Interviewer: The target is bacterial maltose O-acetyltransferase, or a portion of it: MTDPKNRRGLITKPVVIKQNAWLGSGVTVLPGVTIGKNVIVAANSTVTKDVPSDVIVAGTPAKIIKSIE

The starting design is a 94-residue minibinder: SPATSDLTLRFEVDKEALRRGEAPVTVSVVADDTGEELFRDRFVVSNEDEIFQKAYQIASQIVNVYGYDSVTIKSRSVSEDGNRLTYTFELEAN

Here is the predicted structure of the unmutated complex.
Amino acid sequence: MTDPKNRRGLITKPVVIKQNAWLGSGVTVLPGVTIGKNVIVAANSTVTKDVPSDVIVAGTPAKIIKSIE
Amino acid sequence: SPATSDLTLRFEVDKEALRRGEAPVTVSVVADDTGEELFRDRFVVSNEDEIFQKAYQIASQIVNVYGYDSVTIKSRSVSEDGNRLTYTFELEAN
Repeated sequence: MTDPKNRRGLITKPVVIKQNAWLGSGVTVLPGVTIGKNVIVAANSTVTKDVPSDVIVAGTPAKIIKSIE
Repeated sequence: SPATSDLTLRFEVDKEALRRGEAPVTVSVVADDTGEELFRDRFVVSNEDEIFQKAYQIASQIVNVYGYDSVTIKSRSVSEDGNRLTYTFELEAN
């Protein structure tokens, strides 16, 4: 039997989380977002757009607040 | 670490408990090709959003603990069997 229940539809675009990305508690990531390498996402943030590598983001919607060396 | 691995991240929760806002959840991660369980845990959530939030954190933990370059959450779904809800996230670890 290969008939999965077709009540899905919760997400249609992949979410990608790259190496050494750290997500605090309560973080939400919208469909289709890529979180780059060496990113810190502060707790309770909502990530609505791709996050470039080597940054700290925070807020709802998340914004870059600092670059990491 | 392997070049590519397909993983299934699954949360099981009582539907009535979730509606009440205090629901124990069992989470597991299984390698699709072998059936090996890589991870299992339990926690309590107040709502569905907390399940999704935990899934994003677990995906981050998988990429870092196992040394992958990335983990892609390809899909998520919910199924219902009586009072049991199962949230399933299909992952591709690269």

How does it sit?

Designer: Binder strand 4 pairs with a target strand, its Asp69, Val71 and Ile73 making backbone hydrogen bonds to target Gln19, Ile17 and Val15. Binder helix 2 lies alongside, with Tyr56, Gln57, Ser60 and Asn64 hydrogen-bonding to the target's backbone. These structures are predictions, and every change in binding is computed from them, not measured.

Interviewer: Take the best design so far as the parent each time. What does the binder mutation Ser70Thr do?

Designer: The modelled interface is about as good as before. On strand 4, threonine keeps serine's contact with target Lys18 and adds target Val16, to no evident benefit.

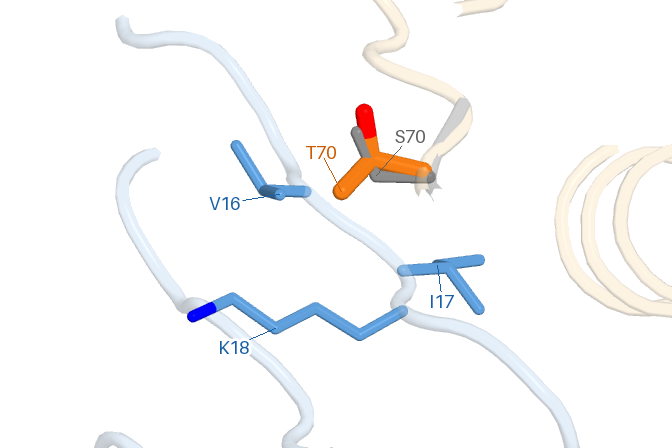
Ser70Thr, with the old side chain gray, the new one orange, and target Val16, Ile17 and Lys18 blue. In every panel, a dashed line is a polar contact in that particular model; the text goes by what most predictions agree on, which may be fewer bonds.

Interviewer: And Ser60Asp, in helix 2?

Designer: The modelled interface deteriorates sharply. Serine hydrogen-bonds to the backbone of target Ala21, whereas aspartate touches target Leu23 and bonds to its backbone instead. Binder Asp69 gains a bond to target Gln19, but burying a larger, charged group probably costs much more.

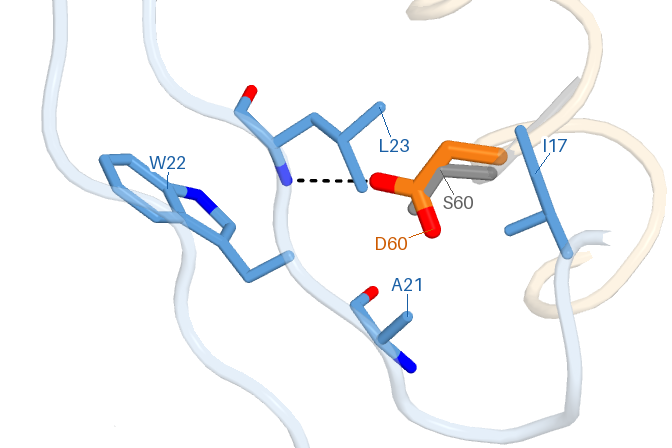
Ser60Asp with target Ile17, Ala21, Trp22 and Leu23.

Interviewer: What about Ser79Tyr?

Designer: It is level with the parent by the score. Far along strand 4, serine only grazes target Arg7. Tyrosine lies against target Asn6 and Arg7, and binder Glu80 gains a backbone bond to that asparagine, yet these additions bring no advantage.

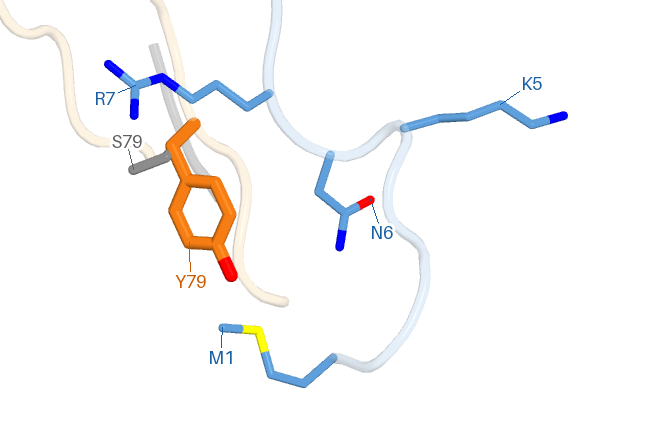
Ser79Tyr beside target Lys5, Asn6 and Arg7.

Interviewer: Asp69Tyr, at the other end of that strand?

Designer: Predicted affinity hardly moves. Both residues bond to target Gln19 through the main chain, which may explain why such different side chains serve equally.

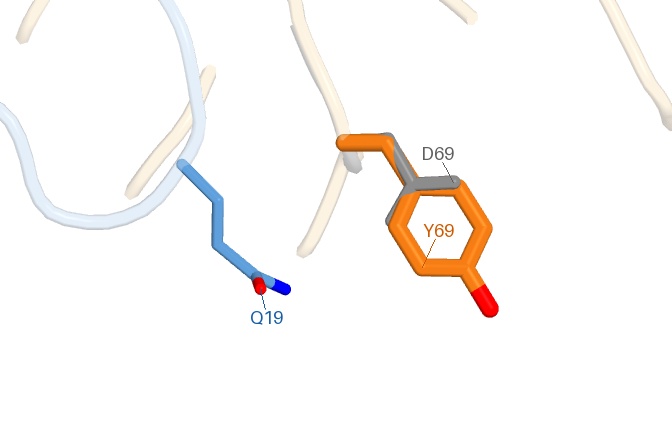
Asp69Tyr with target Gln19.

Interviewer: How does Thr72Asp fare?

Designer: This mutant is far inferior by the score. Either residue contacts target Val16, and binder Gln53 even gains a bond to the backbone of target Gly26, so the contacts alone don't explain it. Plausibly, branched threonine suits a strand and a nonpolar neighbor much better than charged aspartate does.

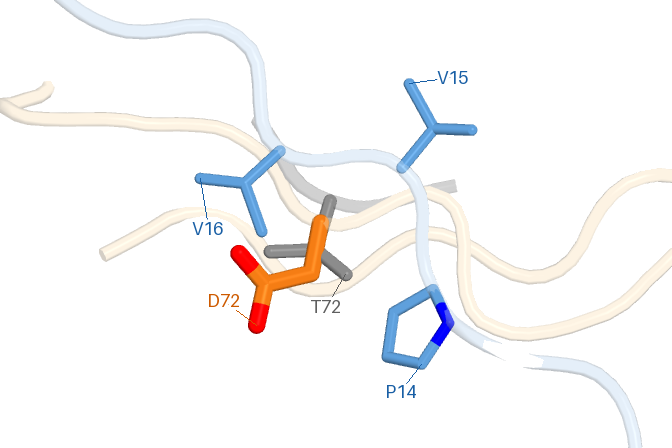
Thr72Asp near target Pro14, Val15 and Val16.

Interviewer: And Asp81Gln?

Designer: The score is essentially unchanged. Neither side chain keeps hold of the target from this strand 4 position, so the charge seems unimportant.

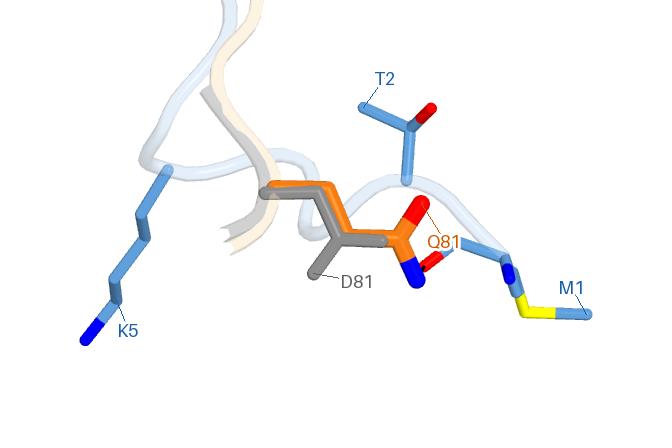
Asp81Gln with target Met1, Thr2 and Lys5.

Interviewer: Back in helix 2, what comes of Phe52Ala?

Designer: Little change in affinity is expected. The ring rests on target Leu10 and alanine loses that contact, which suggests it is dispensable in this parent.

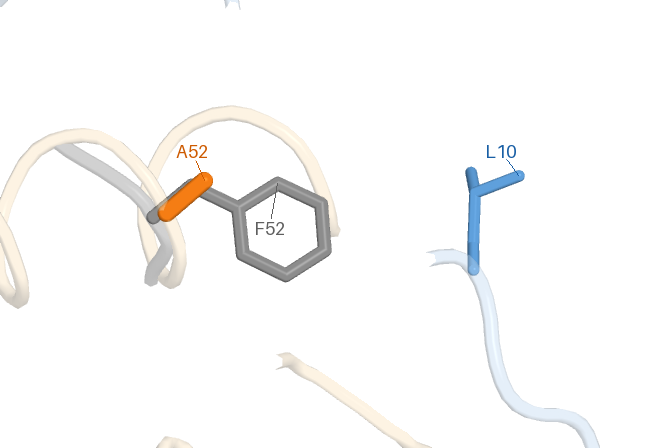
Phe52Ala beside target Leu10.

Interviewer: Tyr56Glu, one turn along?

Designer: That is expected to reduce affinity greatly. Tyrosine lies against target Thr28 and Val29 and bonds to the latter's backbone. Glutamate keeps both interactions with the valine but loses the threonine. A charge is probably a poor substitute for a broad ring on this largely nonpolar surface.

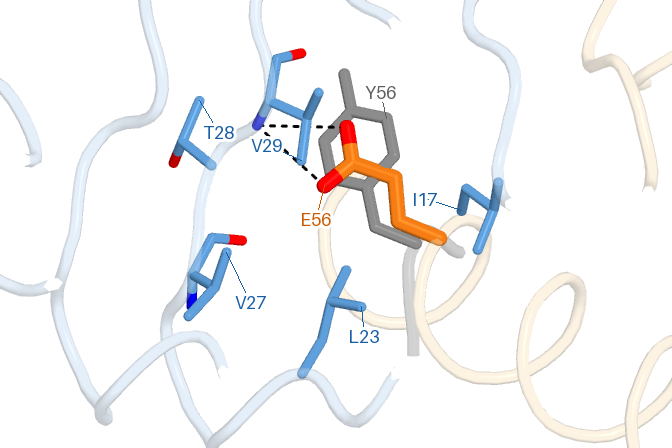
Tyr56Glu among target Ile17, Leu23, Val27, Thr28 and Val29.

Interviewer: What does Ser77Tyr do?

Designer: It roughly ties with the parent by the score. On strand 4, serine's faint contacts with target Arg8 and Leu10 give way to tyrosine leaning on target Arg7, while binder Arg76 lets go of target Leu10. Gain and loss may cancel.

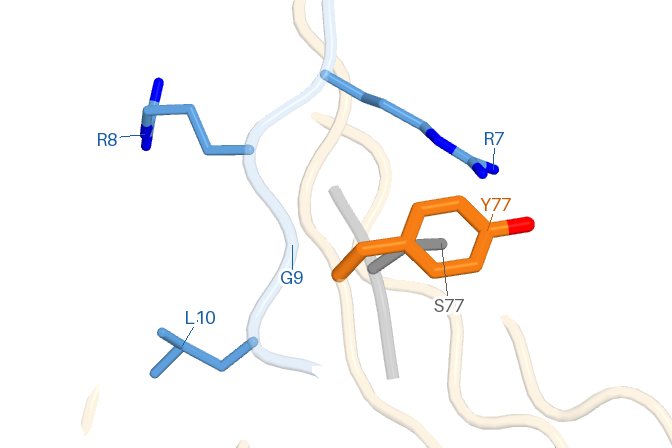
Ser77Tyr with target Arg7, Arg8, Gly9 and Leu10.

Interviewer: And Glu80Trp?

Designer: The modelled interface holds steady. Glutamate just brushes target Lys5, whereas tryptophan covers target Asn6 and Arg7 and makes a backbone bond to the asparagine. Bulk against this stretch of target loop appears to earn little.

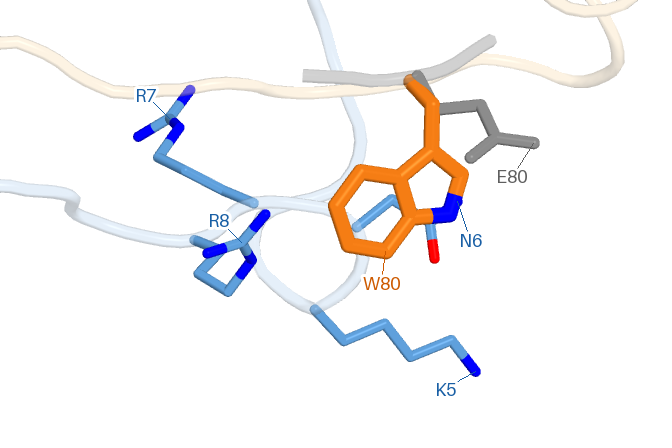
Glu80Trp near target Lys5, Asn6, Arg7 and Arg8.

Interviewer: How about Gln57Ile, in the helix?

Designer: It is inferior by the score. Glutamine hydrogen-bonds to the backbone of target Leu23. Isoleucine has no polar side-chain group and merely skims target Leu23, Gly24 and Ser25. Binder Ser60 also loses its bond to target Ala21, so the cost may extend along the helix.

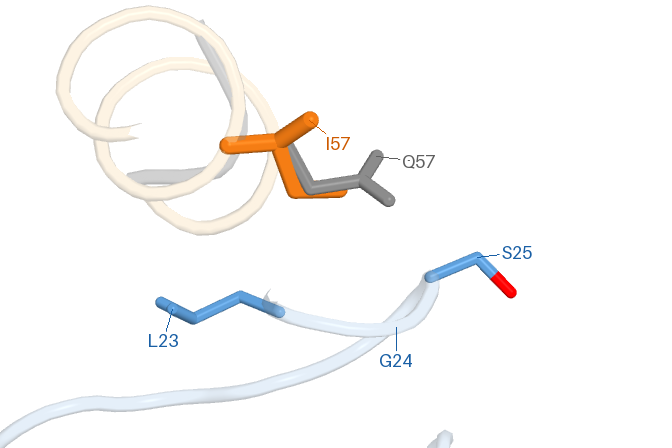
Gln57Ile with target Leu23, Gly24 and Ser25.

Interviewer: What happens with Tyr56Phe?

Designer: The modelled interface improves, and this mutant replaces the starting design as parent. Removing the hydroxyl gives up the bond to target Val29, but the ring still meets target Thr28 and Val29 and now reaches target Val15. Binder Arg76 loses contact with target Leu10. Since glutamate keeps the bond and fares badly, I infer that nonpolar fit matters more here.

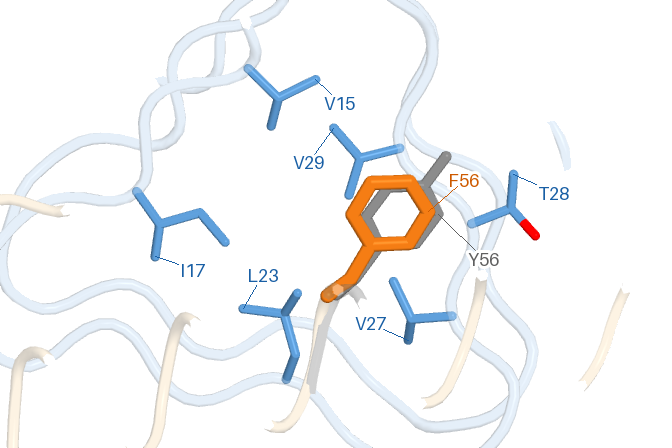
Tyr56Phe among target Val15, Ile17, Leu23, Val27, Thr28 and Val29.

Interviewer: On that parent, Ser79Leu?

Designer: Expected affinity stays about the same. Serine has no lasting contact here, and leucine only grazes target Asp3, apparently too lightly to matter.

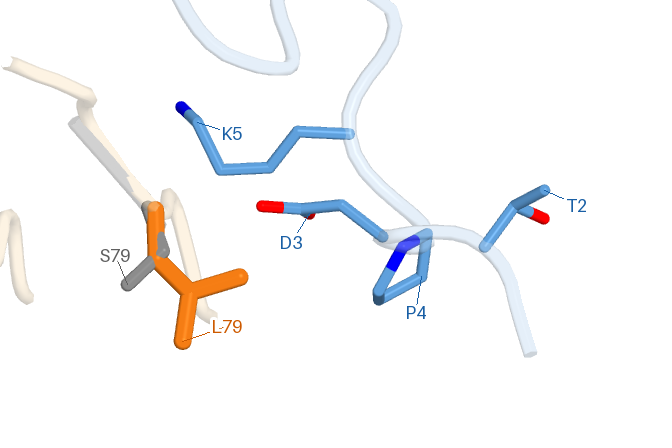
Ser79Leu near target Thr2, Asp3, Pro4 and Lys5.

Interviewer: And Asn64Asp, in helix 2?

Designer: The modelled interface deteriorates. Asparagine bonds to the backbone of target Asn20 and Ala21 and nestles against target Asn20 and Trp22. Aspartate retains only the bond to Asn20. Binder Ser60 loses its bond to target Ala21 too, although binder Gln57 gains contact with target Leu23. The site probably needs the amide's hydrogen-bond donor, which aspartate lacks.

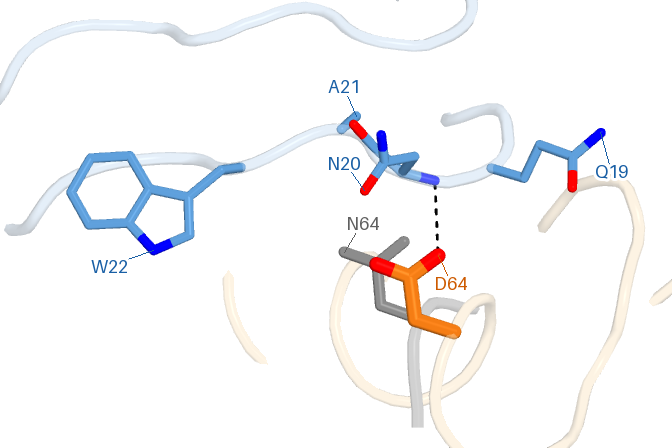
Asn64Asp with target Gln19, Asn20, Ala21 and Trp22.

Interviewer: What about Gln53Thr?

Designer: It is expected to reduce affinity. Both residues touch target Gly26 and Val27, so the contacts leave the reason open. Threonine's shorter reach or lower preference for helices could contribute.

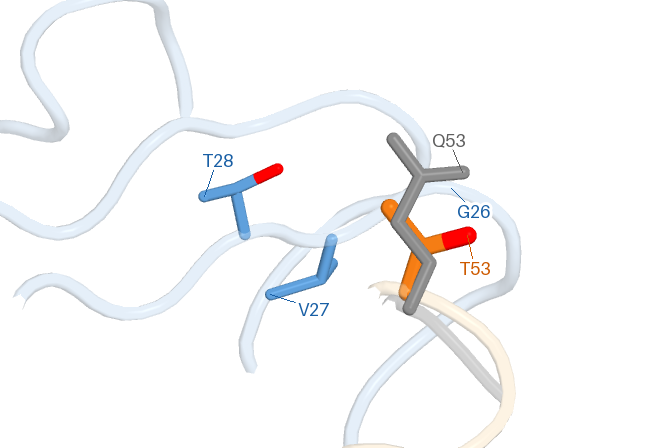
Gln53Thr beside target Gly26, Val27 and Thr28.

Interviewer: And Phe56Leu?

Designer: By the score, the mutant is inferior. Leucine keeps target Thr28 and Val29 but no longer reaches target Val15. Being nonpolar seems insufficient without the ring's size and shape.

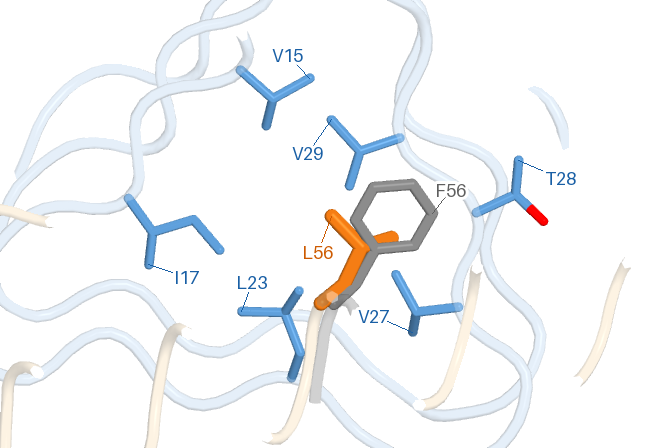
Phe56Leu among target Val15, Ile17, Leu23, Val27, Thr28 and Val29.

Interviewer: How does Arg76Ala, on strand 4, turn out?

Designer: It is superior by the score and becomes the parent. Arginine only skims target Gly9 and Thr12. Alanine makes backbone bonds with target Gly9 and Leu10 and fits against target Leu10 and Ile11. Binder Phe52 and Val78 also gain contact with target Leu10, and the valine with target Arg7, while binder Ile73 loses its side-chain contact with target Val15. The small residue probably lets the target loop approach closely enough to extend the backbone pairing.

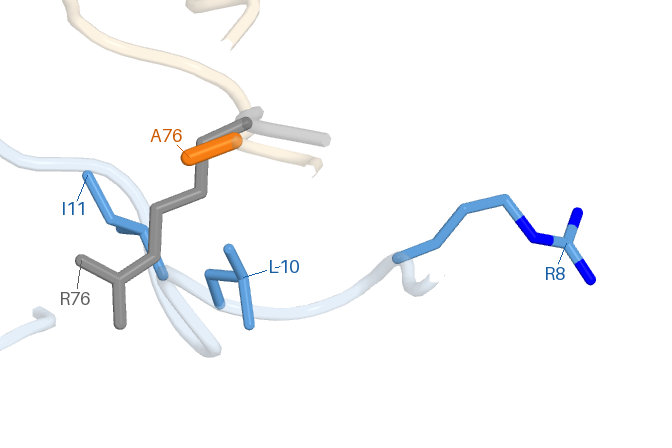
Arg76Ala with target Arg8, Leu10 and Ile11.

Interviewer: Which design comes out best overall?

Designer: Tyr56Phe/Arg76Ala, which is superior to the start by the score and has a confidently predicted interface: SPATSDLTLRFEVDKEALRRGEAPVTVSVVADDTGEELFRDRFVVSNEDEIFQKAFQIASQIVNVYGYDSVTIKSASVSEDGNRLTYTFELEAN

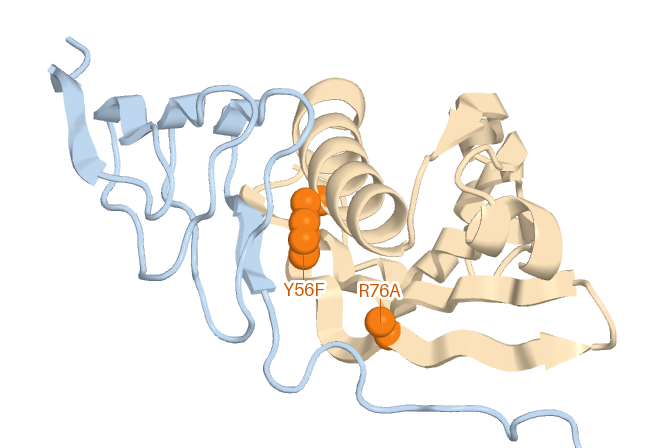
The final complex, with the target pale blue, the binder pale orange and the Tyr56Phe/Arg76Ala side chains as orange spheres.

Interviewer: So what does this target want from a binder?

Designer: The predictions favor a strand that pairs with the target's backbone through binder positions 69, 71 and 73, continuing along the target loop through 76 and 78. They prefer small alanine to arginine at 76, and threonine to aspartate at 72, opposite target Val16.

On the binder's helix, they favor phenylalanine at 56, spanning target Val15, Thr28 and Val29. Around it they favor glutamine at 53 and the neutral polar Gln57, Ser60 and Asn64, which hydrogen-bond to the target's backbone.

They argue against acidic residues at binder positions 56, 60, 64 and 72, and against threonine at 53, leucine at 56 and isoleucine at 57. Larger side chains at 70, 77, 79 and 80 are tolerated, but their extra contacts bring no predicted gain.